The binder covered a sheet surface of the elongation factor P-like protein from Vibrio cholerae serotype O1. There the target's strands presented F74, Y76, Y82, M85 and Y90, with the acidic D78 alongside, while neighbouring loops supplied D88, D89, I107 to E109, P158 and T159.

Target sequence: MPKASELKKGFAIISNGKTLLIKDIEVTTPGGRGGSKIYKLRCTDLNTGARVDERYKSDDVLDTVEMNKRPISFSYIDGDEYVFMNNDDYTPYNFKKDEIEDELLFITEEIQGMSVVLVDGEAVAIELPSSVEMVIEETDPSIKGASASSRTKPARMPTGLVVQVPEYIATGDRIVINTAERKFMNRA

Starting binder: QELKEKVMRLLPHVEEVAKVFPLSPEAEELLRQIRELVENGQYEEAEKVMKEFMKVIRKEQRFRLYNQ

This is the structural model for those sequences.
Amino acid sequence: MPKASELKKGFAIISNGKTLLIKDIEVTTPGGRGGSKIYKLRCTDLNTGARVDERYKSDDVLDTVEMNKRPISFSYIDGDEYVFMNNDDYTPYNFKKDEIEDELLFITEEIQGMSVVLVDGEAVAIELPSSVEMVIEETDPSIKGASASSRTKPARMPTGLVVQVPEYIATGDRIVINTAERKFMNRA
Amino acid sequence: QELKEKVMRLLPHVEEVAKVFPLSPEAEELLRQIRELVENGQYEEAEKVMKEFMKVIRKEQRFRLYNQ
């Protein structure tokens, strides 16, 4: 059974009879030198969908479940169900819109590098690639003579995602976006 | 044999897509080809056309994907 210090984003743990998918981990060291690190886990209860926050010391031992990831691609939409398929064997995985609302902000018909997260063989989440390319649907006109200063402006993607971009960026530009941070990385 | 199994897993998915919404003429033609190729046991060709069918469907559905 792993210690809290061995946990990673995307692992699943069992706590108080709940199966929790780890969405984020923050590590702090309260109490100064010599204190144990505290692992703050932001989780989703896989049975209810509710957010659950957990805290552990680095040497706390946790009960985990086997999880696997398989590469997938979007296929089609049936009502409010989004159908994805494994890239190699075509196994379908269905998710309701409300289960993947945040992920849908990054999913275009061109996206590559998605995976389905399986816990004990059941599909519980979609993992986005670390970055995606998207074409800007709308942003303010570019300012070519502007300083290289840190001023930014909002740019809206076809999915409804809004990211801050430099002022030299224009509508129709293809940009690279960090999916975890929701930040512009560079022009593609 | 492995290819036949892949095609037979994908075929129900392709047929289900055809029931969900009206297909464009391009998608309908690809579906007709898929059915013929599978019936004839031409699984390599069938998989190729099935992939093209799914590519066409994805492109045609992009407005629904974006319209959330």

The starting design, a minibinder of 68 residues, laid helices 1 and 3 against this surface. All structures and binding outcomes described here were predicted by computation rather than measured. Each mutant was made from the running best, initially the starting design, and compared with it.

## Mutant 1

This mutant combined V17I, R58F, Y66W and Q68F. Binder V17, in helix 1, had rested on target Y76. In helix 3, R58 had lain against target F74, and Y66 against target T108, P158 and T159, with a hydrogen bond to E109. The terminal Q68 had grazed target Y82 and K97.

On introducing these substitutions, we saw looser predicted binding. I17 kept its partner, F58 added target T108 and E109, and the backbone of F68 bonded to target K97. However, W66 exchanged the E109 bond for one to the target's I107 backbone, and binder H13 lost target S75 and Y76. These losses may have outweighed the gains, and the starting design was kept.

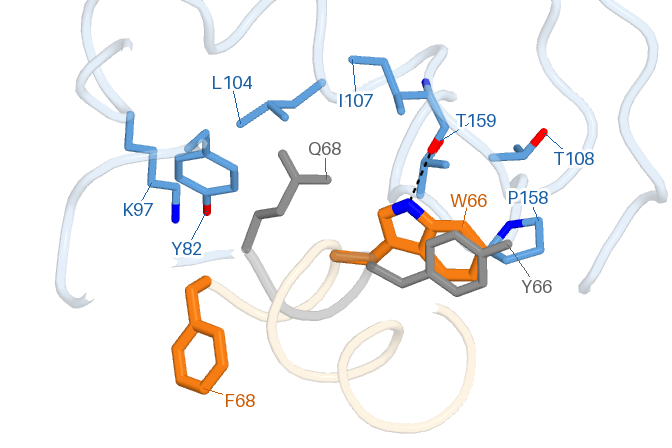
Y66W and Q68F near target Y82, K97, I107 and P158, with old side chains gray, new ones orange and target residues blue. Only one of the repeated predictions is pictured each time, with dashes for its possible hydrogen bonds; the text follows the consensus of the predictions, so the two can differ.

## Mutant 2

M54S and R58Y both altered helix 3, where M54 had brushed target S75 and R58 had covered target F74.

What the pair did was lower predicted affinity sharply. The binder could not be placed reliably, so no new contacts could explain the loss.

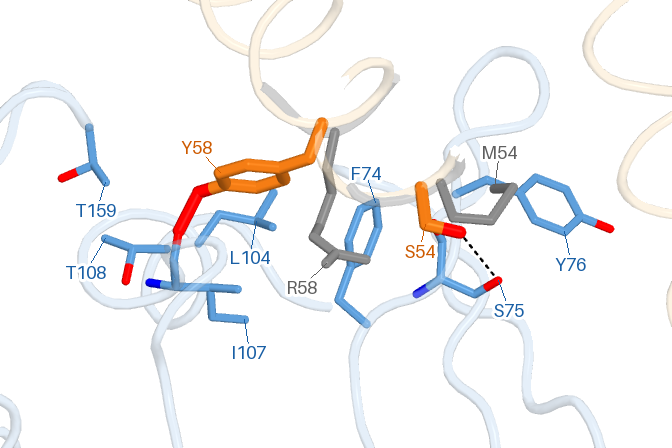
R58Y and M54S near target F74, S75 and Y76, with the old binder laid onto the new pose.

## Mutant 3

H13I was joined by F21T, K51W and Q68L. Binder H13 had hydrogen-bonded to target S75 and rested on Y76 and M85. The others had made only glancing contacts: F21 with target Y76 and I77, K51 with target Y90, and Q68 with target Y82 and K97.

The predicted change in binding was a large decrease, and no dependable pose emerged. Losing the well-connected histidine was a plausible cause, though it was not tested alone.

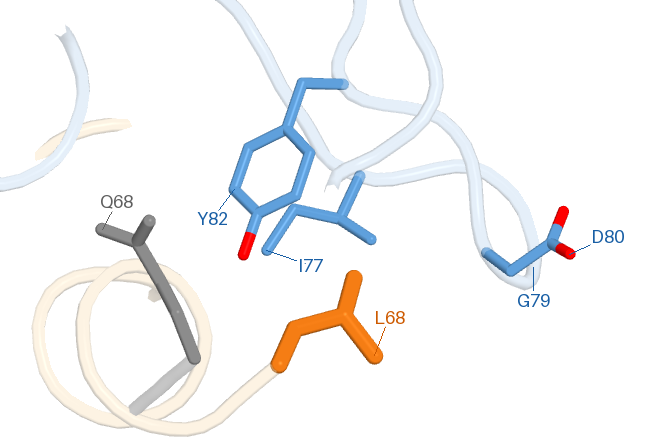
Q68L near target I77, D80 and Y82, with the old binder superimposed on the new pose.

## Mutant 4

K6M and R58I replaced two basic residues that had lain on aromatic rings, K6 on target Y90 and R58 on target F74.

When they were introduced, the modelled complex was weaker, and its arrangement was uncertain. Offering hydrophobic side chains to these rings was apparently not enough.

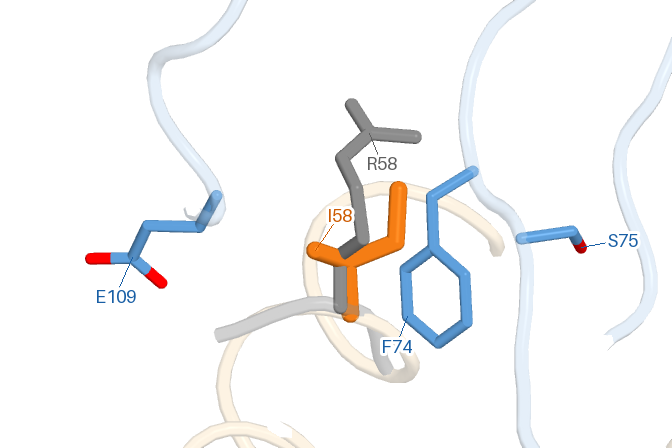
R58I beside target F74, S75 and E109.

## Mutant 5

V20N and L65T made two nonpolar positions polar. Binder V20 had touched target Y76 and D78, while L65 had nestled among target F74, Y82, I107 and T108.

In the model, the pair appeared to leave the binder far worse at binding, without a settled position. Threonine was probably too short and polar for the leucine's largely hydrophobic niche, although V20N may have contributed.

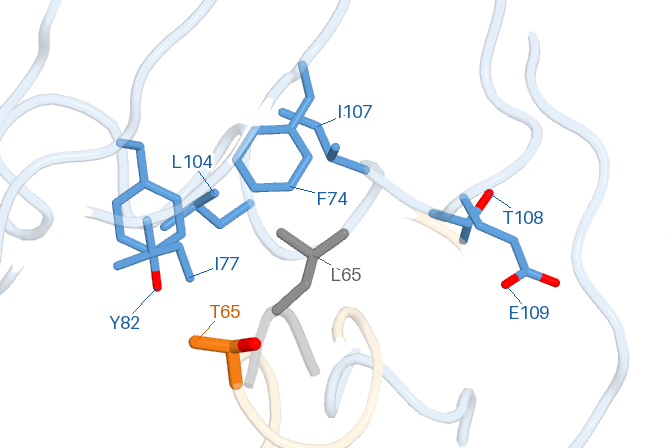
L65T among target F74, Y82, I107 and T108.

## Mutant 6

V20R changed the valine next to target Y76 and D78, and R58H changed the arginine over target F74.

With these in place, we saw much looser predicted binding. An arginine near target D78 might have formed a salt bridge, but there was no trustworthy structure in which to check. Any such benefit may have been masked by the loss of binder R58.

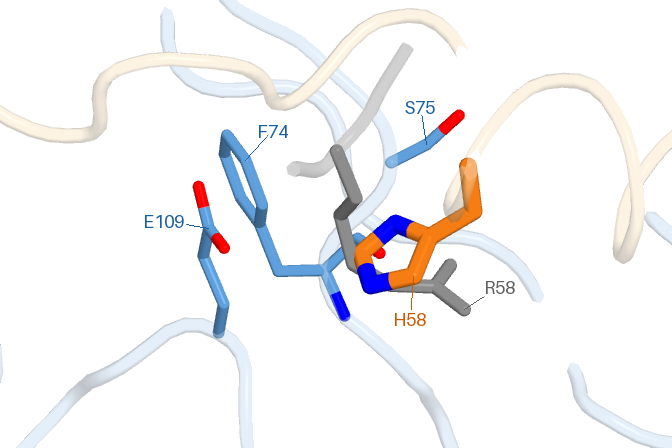
R58H with target F74, S75 and E109.

## Mutant 7

L10I came with Q68D. Binder L10, in helix 1, had sat against target M85 and Y90, and Q68 had skimmed target Y82 and K97.

Their effect was to lower predicted affinity. I10 met target D89 and Y90 but not M85, and the D68 backbone bonded to target K97. Binder K6 lost target Y90, while H13 left target S75 and Y76 for Y90, T91 and P92. Helix 1 may have shifted into a position that suited these side chains less well.

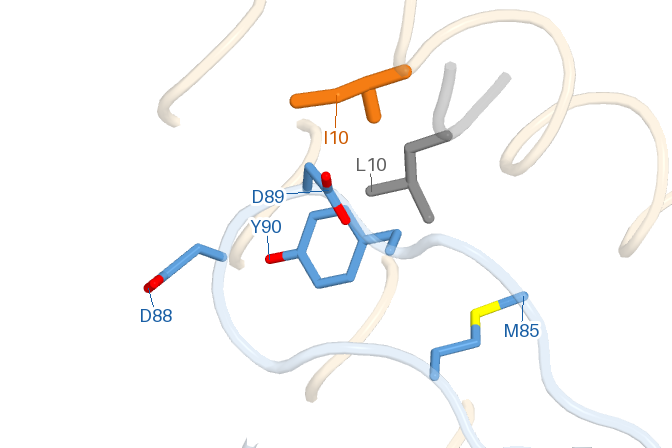
L10I near target M85, D88, D89 and Y90.

## Mutant 8

H13S shortened the residue that had met target S75, Y76 and M85, and Q68W enlarged the one at the fringe of target Y82 and K97.

The computed change in binding was a steep decrease, with no reliable placement. Serine can form hydrogen bonds but presumably could not replace the packing of a ring. The tryptophan's share was unknown.

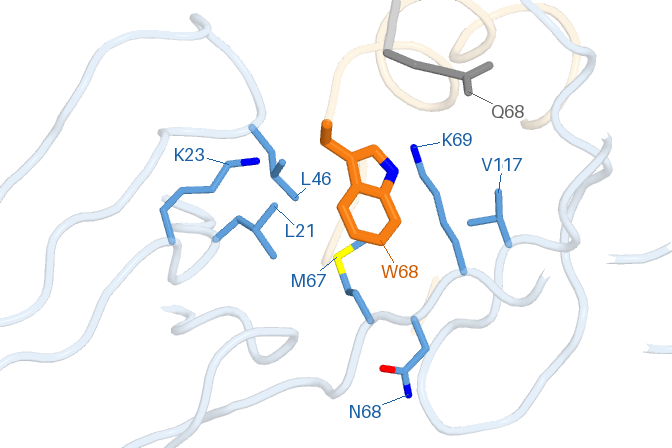
Q68W near target L21, K23, L46 and M67, with the old binder laid onto the new pose.

## Mutant 9

H13M and Y66S each removed a ring. Binder H13 had engaged target S75, Y76 and M85, and Y66 had engaged target T108, E109, P158 and T159.

When both were introduced, the predicted complex was far weaker and its geometry unresolved. Both helices may have lost support at once. The starting design was still the running best.

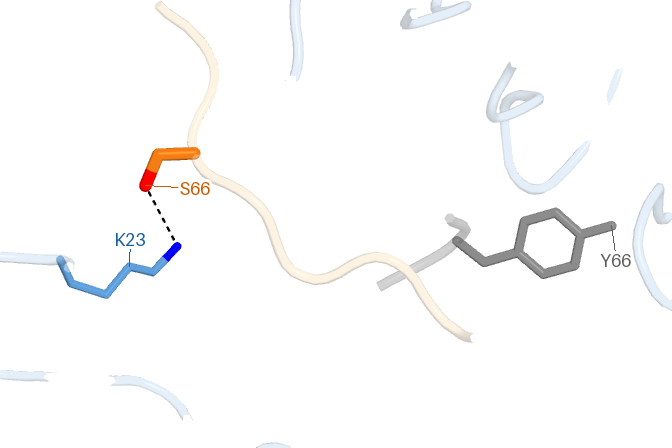
Y66S near target K23, with the old binder overlaid on the new pose.

## Mutant 10

K6L and F21L placed a leucine toward each end of helix 1. Binder K6 had lain on target Y90, and F21, in the following loop, had only just reached target Y76 and I77.

In the model, these substitutions appeared to leave the binder far better at binding. L6 kept the contact with target Y90, and L21 settled onto target Y76. In helix 3, R58 gained target E109 and Q61 gained target F74. Leucine may have fitted the tyrosines better and helped both helices to seat, but neither substitution could be credited alone. This mutant became the running best.

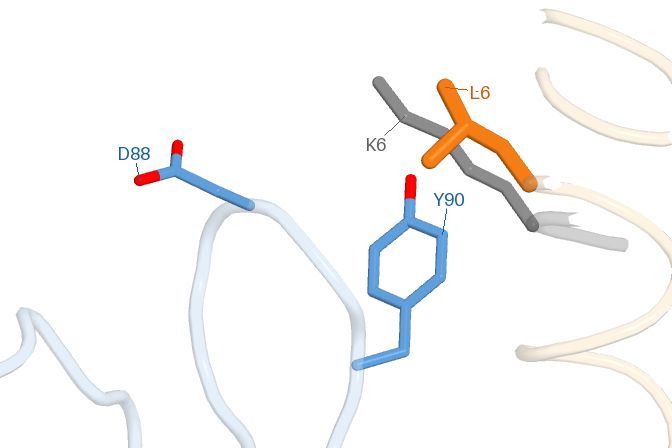
K6L beside target D88 and Y90.

## Mutant 11

L10K, H13F, V20K and R64L were made together. Binder L10 had touched target M85 and Y90, H13 target S75, Y76 and M85, and V20 target Y76 and D78. In helix 3, R64 had leaned on target I77 and bonded to its backbone.

On introducing the set, we saw tighter predicted binding. K10 lay along target D89 and Y90 and bonded to the D88 backbone, F13 covered target Y90, T91 and P92, and K20 added a salt bridge to target D78. Binder V14 and M54 also gained packing, although L64 scarcely reached target I77 and binder R9 and E47 lost hydrogen bonds. Lysines near acidic residues and a nonpolar ring on the sheet probably repaid those losses. All four were carried forward.

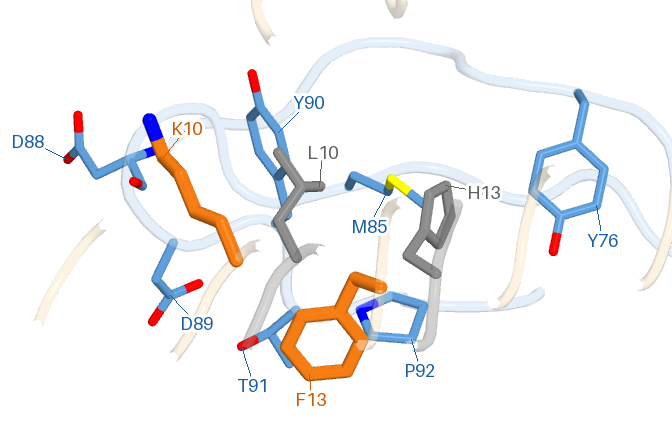
H13F and L10K among target Y76, M85, D88, D89, Y90 and P92.

## Mutant 12

K10V, M54Y, K59Y and Q68W came next. Binder K10 had engaged target D88, D89 and Y90, M54 had rested on target M85 and Y90, and K59 had grazed target E109. Q68 by now lay against target Y82 and K97, with a backbone bond to the latter.

What the set did was lower predicted affinity. V10 retained only target Y90, Y54 kept the methionine's partners, Y59 found no lasting contact, and W68 kept only the backbone bond. Contacts elsewhere were both gained and lost. The reduced reach at positions 10 and 68 may have been responsible, and mutant 11 remained the running best.

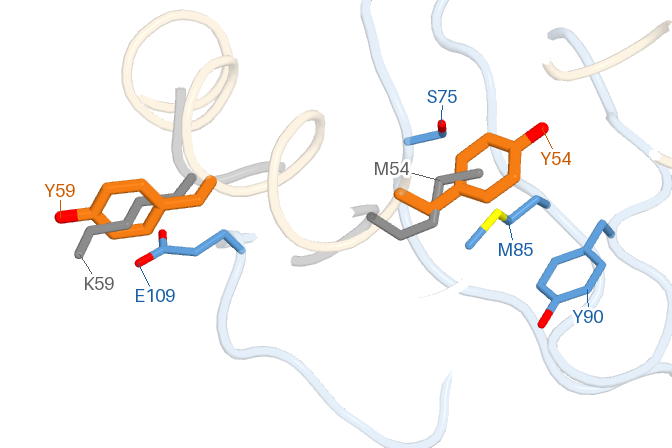
M54Y and K59Y with target S75, M85, Y90 and E109.

## Mutant 13

R9D and K59H altered the rim of the interface, where binder R9 had brushed target D89 and K59 had brushed target E109.

The predicted change in binding was a slight increase. H59 hydrogen-bonded to target E109, and binder Y66 gained a bond to that residue's backbone, which may account for the small gain. D9 remained marginal to target D89, so its contacts explained little. Both substitutions entered the running best.

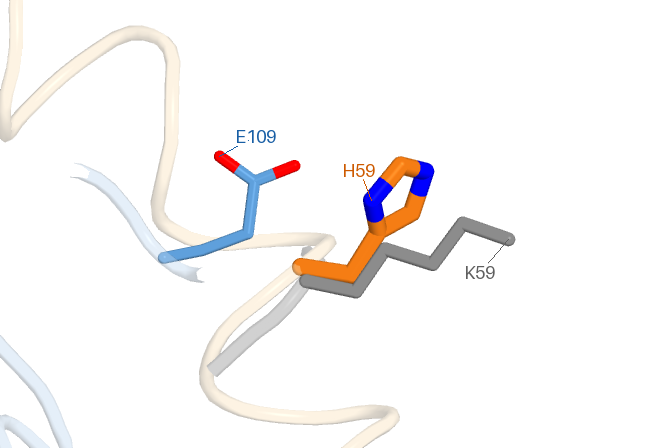
K59H beside target E109.

## Mutant 14

R58I was paired with Q68W. Binder R58 had spanned target F74 and E109 and bonded to the E109 backbone, while Q68 had engaged target Y82 and K97.

When the pair was introduced, the modelled complex was far weaker. I58 touched target F74, S75 and E109 but lacked the hydrogen bond, and W68 made no steady contact. Despite some new packing elsewhere, binder F13 and V14 lost target Y90, and K10 lost its packing on target D89. Losing polar attachments at and beyond helix 3 may have unsettled helix 1 as well. Neither substitution was kept.

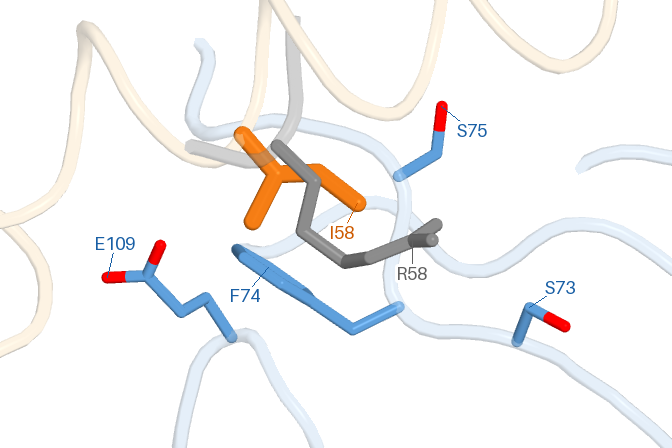
R58I near target S73, F74, S75 and E109.

## The resulting design

Mutant 13 was the overall best, with far better predicted binding than the start and a confidently modelled interface. It carried K6L, R9D, L10K, H13F, V20K, F21L, K59H and R64L.

Final sequence: QELKELVMDKLPFVEEVAKKLPLSPEAEELLRQIRELVENGQYEEAEKVMKEFMKVIRHEQRFLLYNQ

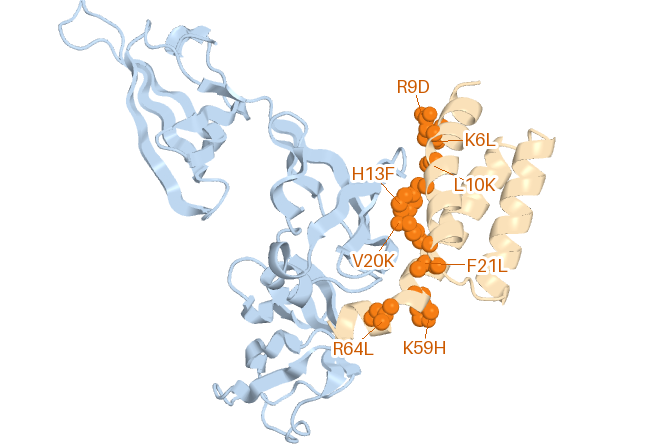
The whole final complex, with the target pale blue, the binder pale orange and side chains that differ from the start as orange spheres.

The predictions favored a nonpolar centre with polar partners around it. Binder F13, V14, V17, L21 and M54 covered the patch around target Y76, M85 and Y90, flanked by K10 near target D89 and K20 paired with target D78. Along helix 3, L65 filled the niche by target F74 and Y82, Y66 lay on the target loops, Q61 bonded to the target's I77 backbone, and R58, H59 and R62 surrounded target E109. Leucines at binder positions 6 and 21 together gave the largest predicted gain, although L6 was not a steady contact at the end.

The predictions disfavored nonaromatic residues at binder position 13, isoleucine or valine at 10, small polar residues at 65 and 66, and every replacement tried for R58 or Q68. Because no substitution was tested alone, these preferences remained inferences. Overall, the models favored fitted hydrophobic side chains over the target's aromatic strands, and basic or hydrogen-bonding ones beside its acidic residues.